# Reading an antibody interface with Nostoc rubredoxin

The starting design is an antibody Fv that sits on a largely acidic patch of loops and helical residues on rubredoxin from Nostoc sp. Every structure and binding outcome here is computed rather than measured.

Target: MSEQAVENTVLDRFECRSCGYVYEPEKGDNKHDIAPETPFAELPINWRCPVCTAKKAAFTNIGPAGTASGFRENLGYGLGVNKLTPAQKNILIFGALALGFLFFISLYGLQ

Starting design: VH: QITLKESGPTLVKPTQTLTLTCTFSGFSLSELYMRISWIRQPPGKALEWLALIYYDGLTRNNPSLKSRLTVTKDTSKNQVVLTMTNMDPVDTATYYCARSIRTKGFDYWGQGTLVTVSS VL: DIQMTQSPSSLSTSVGDRVTITCRASQGIGKYVAWYQQKPGKAPKLLIYEAKNLQSGVASRFSGSGSGTDFTFTISSLQPEDVATYFCQQNYKPPYTFGQGTKLEIK

Structure prediction before any mutation:
Amino acid sequence: MSEQAVENTVLDRFECRSCGYVYEPEKGDNKHDIAPETPFAELPINWRCPVCTAKKAAFTNIGPAGTASGFRENLGYGLGVNKLTPAQKNILIFGALALGFLFFISLYGLQ
Amino acid sequence: QITLKESGPTLVKPTQTLTLTCTFSGFSLSELYMRISWIRQPPGKALEWLALIYYDGLTRNNPSLKSRLTVTKDTSKNQVVLTMTNMDPVDTATYYCARSIRTKGFDYWGQGTLVTVSS
Amino acid sequence: DIQMTQSPSSLSTSVGDRVTITCRASQGIGKYVAWYQQKPGKAPKLLIYEAKNLQSGVASRFSGSGSGTDFTFTISSLQPEDVATYFCQQNYKPPYTFGQGTKLEIK
């Protein structure tokens, strides 16, 4: 069994549970003067999500760039949303919003 | 209390592979936030960062040399090893290992070892 | 790659004088600059990290300032033991790069 993913976790991405912002260590966080190549674990204790100001504790590991969420034990749970990359999650979220909006418009149109 | 020391050959012929070992004490590479870097200084010239290794074993190489450099660790022996292939006379330099914690710069350095590349 | 341009390349001054060395980054690096002292035949010694923070065990006559692209290192009152070469270094993103150095001498 390969242990490769465990050995290279220092630059894993973390996602804000409150707003979906993804902290990408390779990019850092310019708003808080966090340099590129800064591991999430090395962020100051008082670091906050640059989008919604949620606490650091609100973030969850979603693995290296281009992989699904870091909650592997939950990957089969529900609809499998935790398996999606950030880009795939954005498409799903915006697609659902668009379908919901069209549905409501169609309801009003049947009036 | 915290020390680092470079060891390995001081004379290498062109095209050969250089292997340098950094042996350190007073800290463990497995400690969170810890990094070990290799840095060289040609005689009379600026320092050049070569590579680093993070506490979990992830490495980063200077892009100008990346295919020539390999960094590995042996945490149980408190050692980090630099391997540099295809040596050339322009690679003649003093080679240092140094540690850093987060982005606080290189707070402890080895004494350095001069490596001369000559036929 | 981020280039660090250091000025002056050499400086000769008297004991007790204020010494100022500057370093310019080719792009914004926030606070992520360190300053080192290097004496002949020795490894560099970290003096200042994150632009302004004094490393433990370093004399208080050394200081640093700046952010973004322009950084300044200062010795408030030069002492005889401060004869050395001084380097800036960006540790913002790899490859981490050093200035060419400033050789400091006493008249």

Numbering is sequential along each chain. Binder residues always carry VH or VL, and residues without a prefix belong to the target.

CDR-H2 lies against the target loop from N8 to L11, while CDR-L1 and CDR-L3 cover the stretch from D33 to E37. VH R35 forms a salt bridge with E42, and VH R60 pairs with E26 and E37. Each mutant is compared with its parent, the best design so far.

## VH Y33→G / VL Y32→F

VH Y33 rests on E42, while VL Y32 lies against D33 and A35 and hydrogen-bonds to the D33 backbone. Glycine and phenylalanine in their places: keep or toss?

Keep; predicted binding improves, and this becomes the parent. VL F32 retains the packing without the hydrogen bond. VH G33 only grazes E42, and neighbouring VH L32 settles against A41 and E42. Removing a bulky ring may let CDR-H1 sit better, but neither mutation can be credited alone.

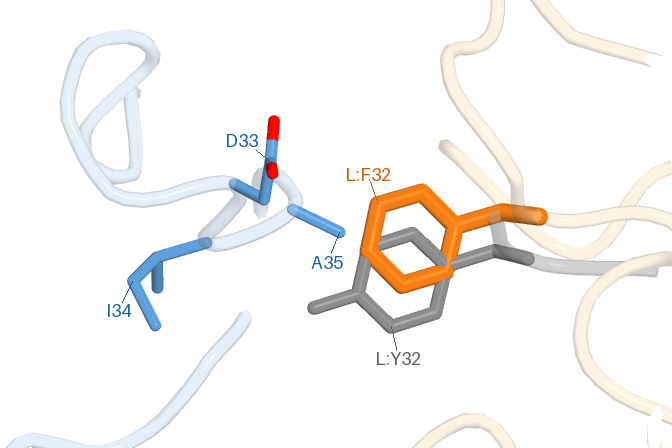
VL Y32→F, with the old side chain in gray, the new one in orange, and target D33, I34 and A35 in blue. Only one of the repeated predictions is pictured each time, with dashes for its possible hydrogen bonds; the text counts only contacts that most of the models share.

## VL G30→L

VL G30 has no lasting contact with the target. If our budget covers only mutants that improve binding, does leucine qualify?

It doesn't; computed binding is about flat, and the parent stays. Leucine reaches D33, but VH L32 leaves A41 and E42, so gains and losses may cancel.

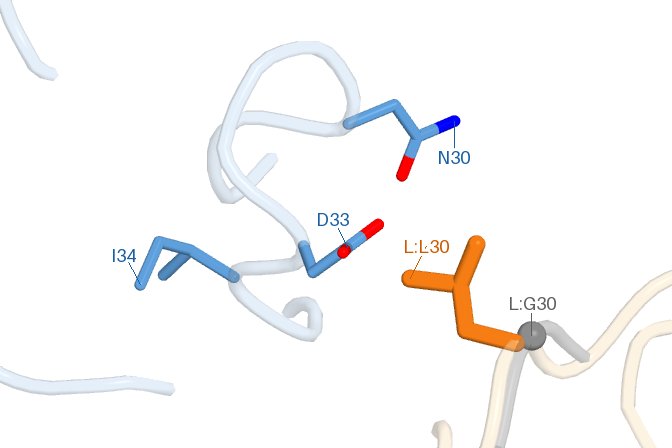
VL G30→L beside target N30, D33 and I34.

## VH D56→T / VL F32→L

VH D56 touches N8 and V10 and hydrogen-bonds along N8, T9 and V10. VL F32 covers D33 and A35. What do threonine and leucine in their places do to affinity?

They lower predicted affinity sharply, and the pair is dropped. The model cannot place this binder reliably, so no contacts explain the loss, and the pair alone cannot tell us which mutation matters.

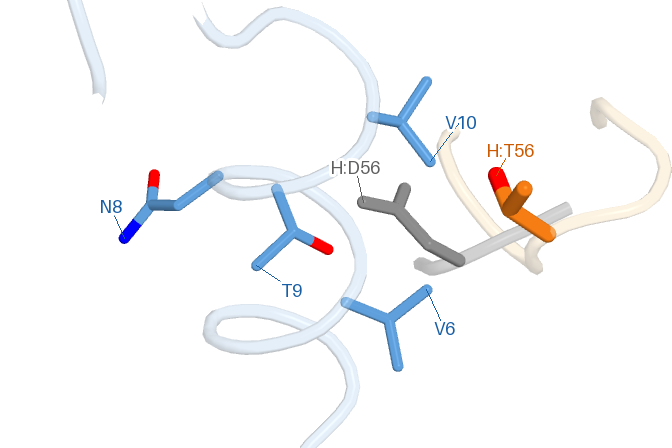
VH D56→T with target V6, N8, T9 and V10.

## VH L58→F

VH L58 nestles against N8, V10 and L11. May I ask whether phenylalanine here is bad news for binding?

Yes, the prediction worsens, and the parent stays. The ring meets the same residues, but the backbone of VH D56 loses its hydrogen bond to N8. The extra bulk may nudge the loops out of alignment in this parent.

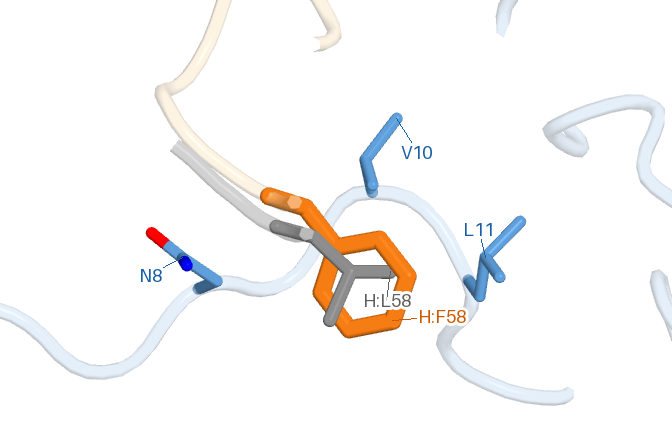
VH L58→F with target N8, V10 and L11.

## VH R35→N

VH R35 pairs its positive charge with E42. Weaker or stronger with asparagine?

Far weaker in the prediction, so arginine stays. Asparagine makes no persistent target contact, and VH Y54 loses its hold on E37 and P39. A short, neutral side chain probably cannot replace arginine's reach and charge, despite new hydrogen bonds elsewhere.

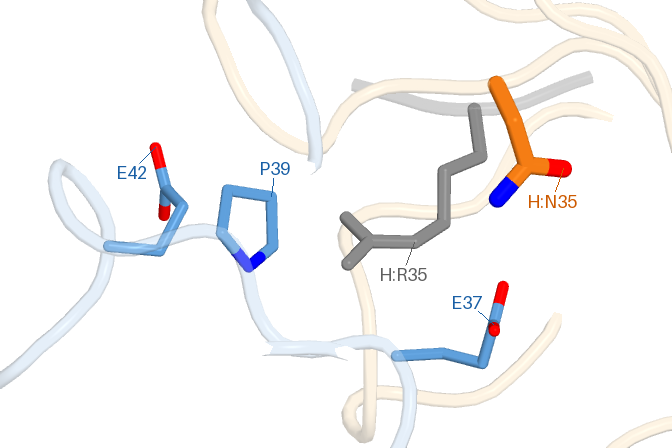
VH R35→N near target E37, P39 and E42.

## VH D56→H

VH D56 hydrogen-bonds to the backbone of T9 and V10 and, through its own backbone, to N8. Histidine instead: keep or toss?

Either would do; modelled binding hardly moves, and the parent stands. Histidine touches V10 without those bonds, while VH Y54 gains a hydrogen bond to E37 and VH Y55 meets P39 and E42, perhaps compensating.

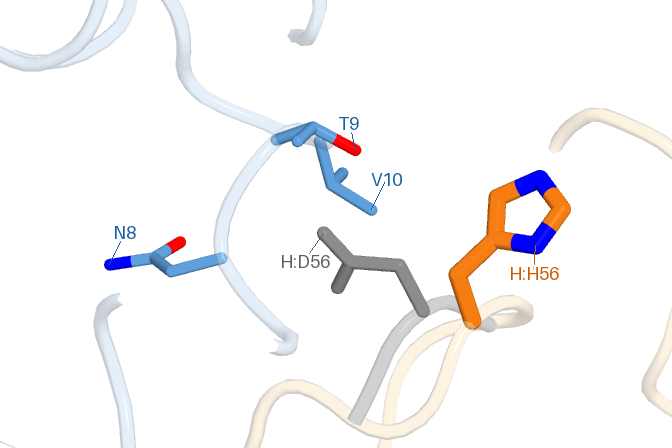
VH D56→H beside target N8, T9 and V10.

## VH D56→T

Now threonine alone replaces that aspartate against N8, T9 and V10. Does it earn a place on a budget reserved for improvements?

No; predicted binding is essentially level, and aspartate stays. Threonine keeps only the V10 contact, while VH Y55 gains a hydrogen bond to E42. The earlier double mutant's loss therefore probably comes from VL F32→L, alone or in combination.

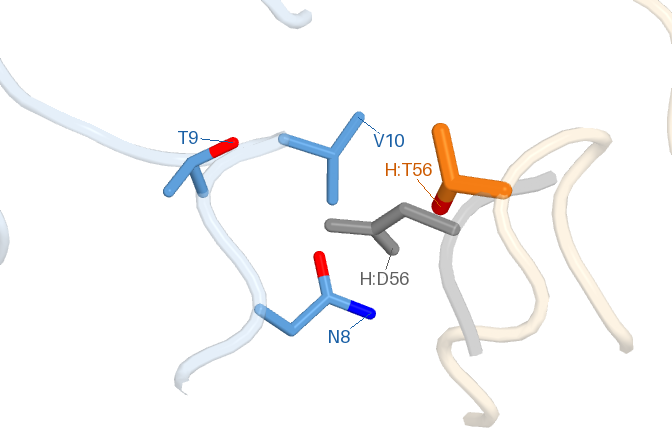
VH D56→T beside target N8, T9 and V10.

## VL Y92→M

VL Y92 lies across A35 and P36. What does methionine do to affinity?

It lowers the computed affinity and is set aside. Methionine merely brushes both residues, and VL F32 loses contact with D33. A flat ring likely covers alanine and proline better than a flexible chain does.

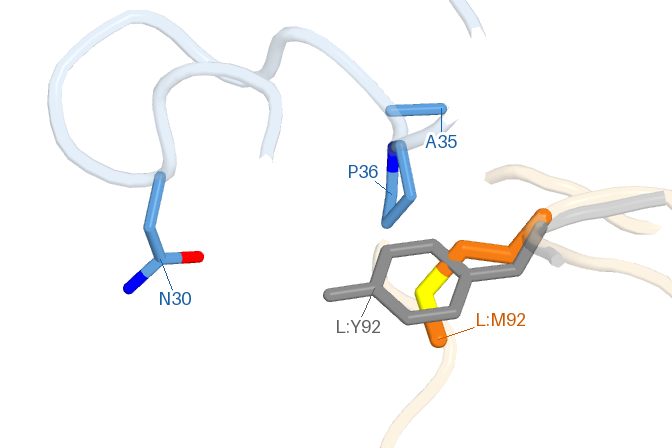
VL Y92→M with target N30, A35 and P36.

## VL Y92→V

Take the same tyrosine over A35 and P36, and substitute valine. Is that bad news for binding?

Yes, very bad news in the model, and tyrosine stays. Valine touches A35 but misses P36. Together with methionine, this suggests that the position needs a broad side chain as well as a hydrophobic one.

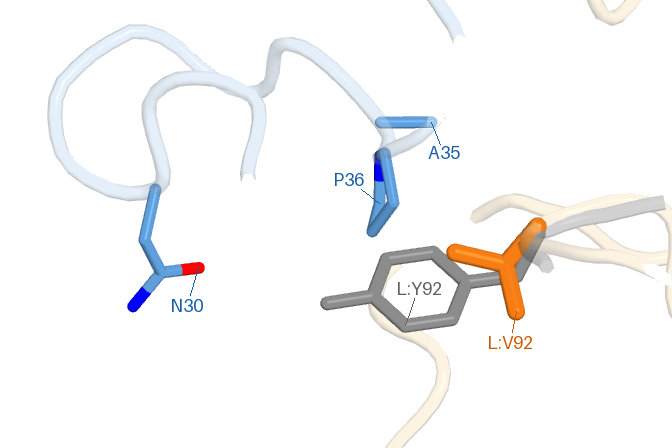
VL Y92→V with target N30, A35 and P36.

## VL P94→T

VL P94 leans on E37. Weaker or stronger with threonine?

Stronger, by prediction, and this mutant becomes the parent. Threonine keeps the packing and hydrogen-bonds to E37 through both backbone and side chain. Proline has neither a backbone NH nor a hydroxyl to offer a carboxylate, which plausibly explains the gain.

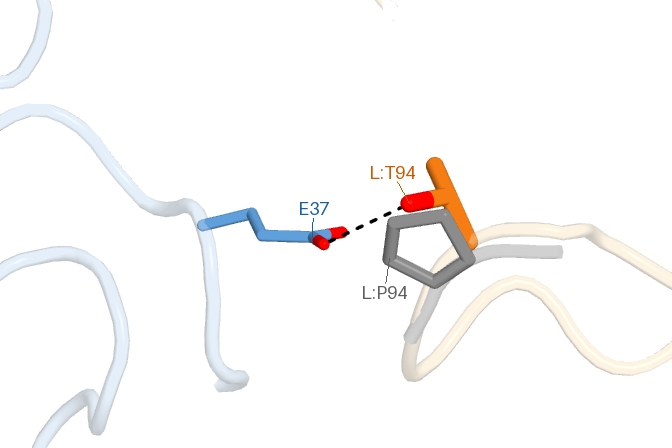
VL P94→T next to target E37.

## VH L58→F

In the current parent, VH L58 touches N8, V10 and L11, and its backbone hydrogen-bonds to N8. Phenylalanine in this setting: keep or toss?

Keep; predicted binding improves, and the mutation is carried forward. The ring rests on V10 and L11 and gives up N8. That hydrophobic pair should suit phenylalanine, yet the same mutation hurt earlier. The two parents differ only by VL P94→T, so the effect appears to depend on that background, though the contacts do not show why.

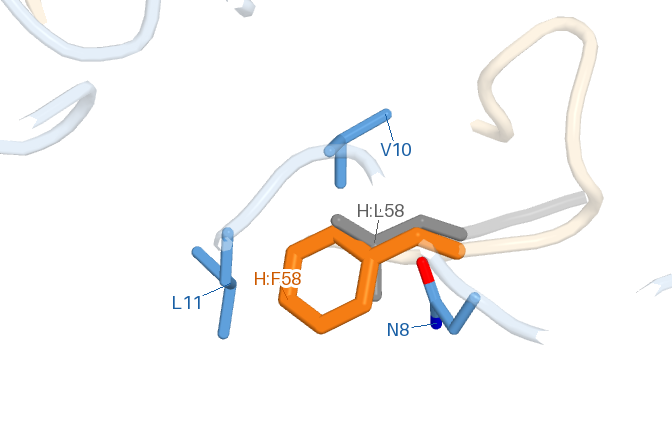
VH L58→F alongside target N8, V10 and L11.

## VH D56→I

VH D56 still touches N8 and V10 and bonds to the backbone of T9 and V10. If we pay only for better binding, does isoleucine qualify?

It doesn't; modelled binding goes down, and the parent stays. Isoleucine meets V6 and V10 without those bonds, and VH R102 loses its bond to the E42 backbone. Histidine and threonine also gave up the aspartate's bonds at little cost, albeit in an earlier parent, so the trouble may be a wholly nonpolar group beside polar backbone.

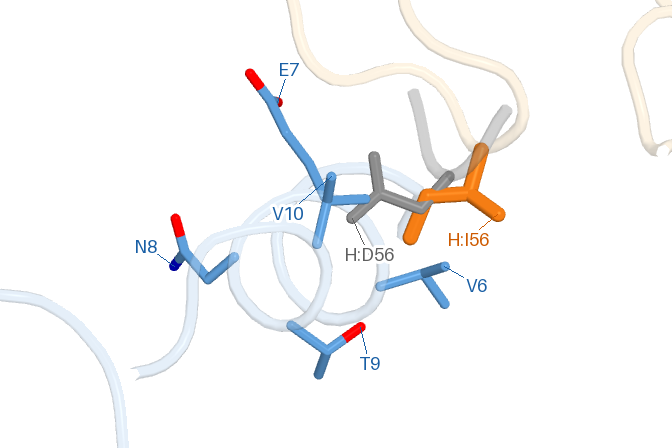
VH D56→I with target V6, E7, N8, T9 and V10.

## VH R102→H

VH R102, in CDR-H3, lies against E42 and hydrogen-bonds to its backbone. What does histidine do to affinity?

Nothing meaningful; predicted affinity holds steady, and the parent is unchanged. Histidine also touches and hydrogen-bonds to E42, and VH Y55 adds a bond there, so arginine's charge seems dispensable.

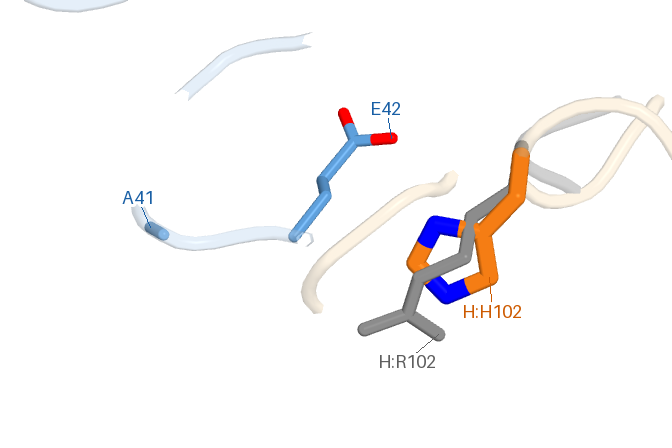
VH R102→H near target A41 and E42.

## VL K93→P

VL K93 makes only glancing contact with E37. Would you call proline here bad news?

Yes; computed binding falls steeply, and lysine stays. Proline skims P36 and E37, and VH R102 loses its bond to the E42 backbone, which hardly explains so large a drop. Proline may distort the loop that positions VL Y92 and VL T94.

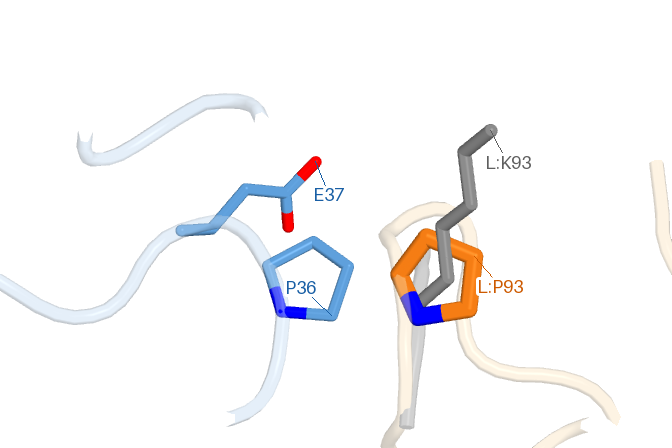
VL K93→P beside target P36 and E37.

## VH R102→N

Return to VH R102, resting on E42 and bonded to its backbone. Weaker or stronger with asparagine?

Neither, in the prediction, so the parent stands. Asparagine scarcely reaches E42, while VH Y55 again gains a hydrogen bond to it. That bond may compensate, or this CDR-H3 contact may simply contribute little.

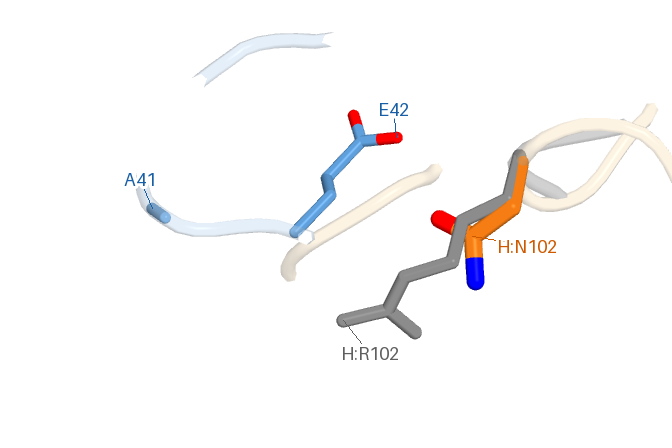
VH R102→N near target A41 and E42.

## VH Y54→R

VH Y54 touches V10 and P39 and hydrogen-bonds to the E37 backbone. Arginine here: keep or toss?

Either; predicted binding is about the same, and tyrosine stays. The binder shifts on the target, with arginine retaining only P39. VH R102 leaves E42, while VH Y55 bonds to E42 and VH G57 to the N8 backbone. The new pose seems to trade contacts for others of similar worth.

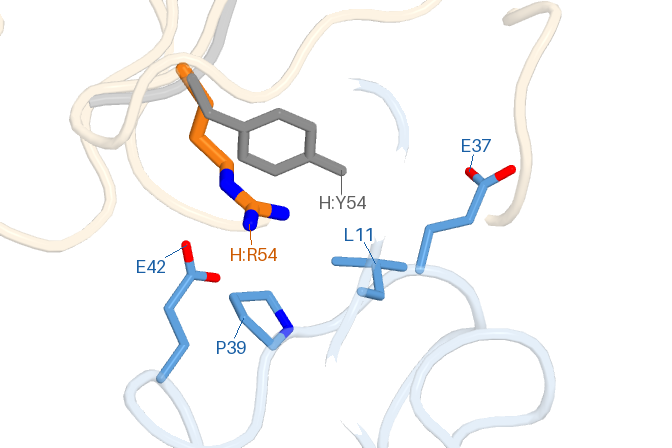
VH Y54→R, with the old binder laid onto the new pose, near target L11, E37, P39 and E42.

## VL F32→W

VL F32 sits against D33 and A35. Does tryptophan make the cut when only improvements count?

No; modelled binding drops a long way, and phenylalanine stays. Tryptophan keeps A35 but loses D33, and VL Y92 comes off A35, although VL K31 gains a salt bridge to D33. The larger ring probably crowds the site it shares with VL Y92.

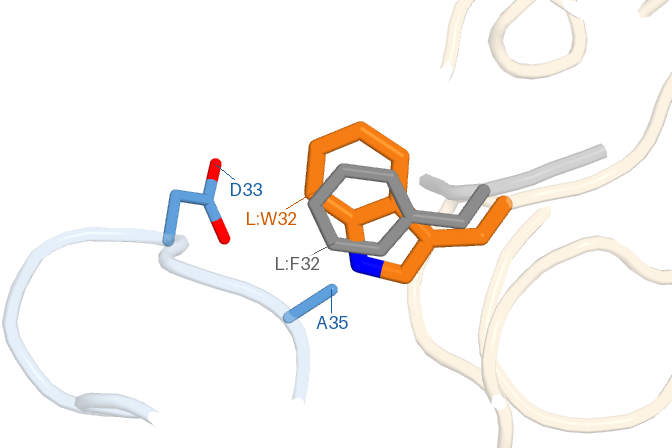
VL F32→W with target D33 and A35.

## VH L32→I

VH L32 rests on A41. What does isoleucine do to affinity?

Little; computed affinity holds, and leucine stays. Isoleucine touches both A41 and E42, suggesting that this helical surface accepts either shape.

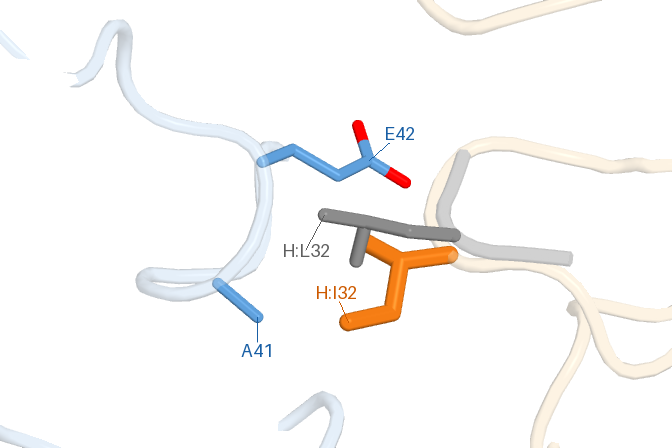
VH L32→I beside target A41 and E42.

## What this target wants from a binder

The top-ranked design carries VH Y33→G / VH L58→F / VL Y32→F / VL P94→T. It is predicted to bind far better than the start, with moderate confidence in the modelled interface.

Final design: VH: QITLKESGPTLVKPTQTLTLTCTFSGFSLSELGMRISWIRQPPGKALEWLALIYYDGFTRNNPSLKSRLTVTKDTSKNQVVLTMTNMDPVDTATYYCARSIRTKGFDYWGQGTLVTVSS VL: DIQMTQSPSSLSTSVGDRVTITCRASQGIGKFVAWYQQKPGKAPKLLIYEAKNLQSGVASRFSGSGSGTDFTFTISSLQPEDVATYFCQQNYKTPYTFGQGTKLEIK

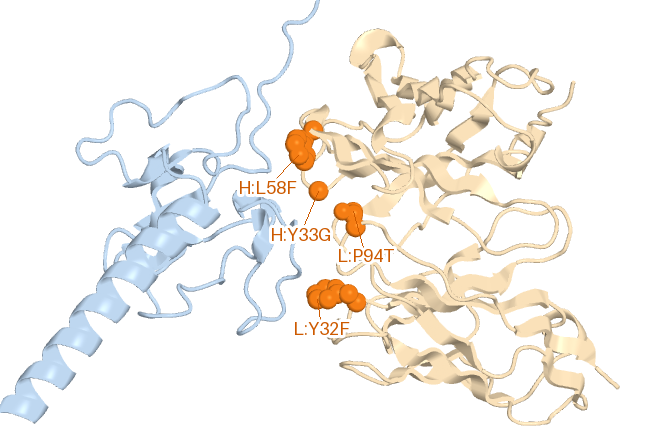
The final complex, with the target in pale blue, the binder in pale orange and side chains that differ from the start as orange spheres.

The predictions favor charged and polar partners for the target's glutamates: arginine at VH 35 for E42, and threonine at VL 94 to donate hydrogen bonds to E37. VH R60 still bridges E26 and E37, though no mutant tests it.

They also favor rings of the right size, with phenylalanine at VL 32 over D33 and A35, and tyrosine at VL 92 over A35 and P36. Phenylalanine at VH 58, against V10 and L11, helps only in the parent carrying VL T94. Glycine at VH 33 is supported only together with VL F32.

There is more latitude at VH 32, VH 54, VH 102 and VL 30, and VH 56 accepts the polar residues tried. The predictions argue against asparagine at VH 35, isoleucine at VH 56, proline at VL 93, losing the ring at VL 92, and tryptophan or probably leucine at VL 32.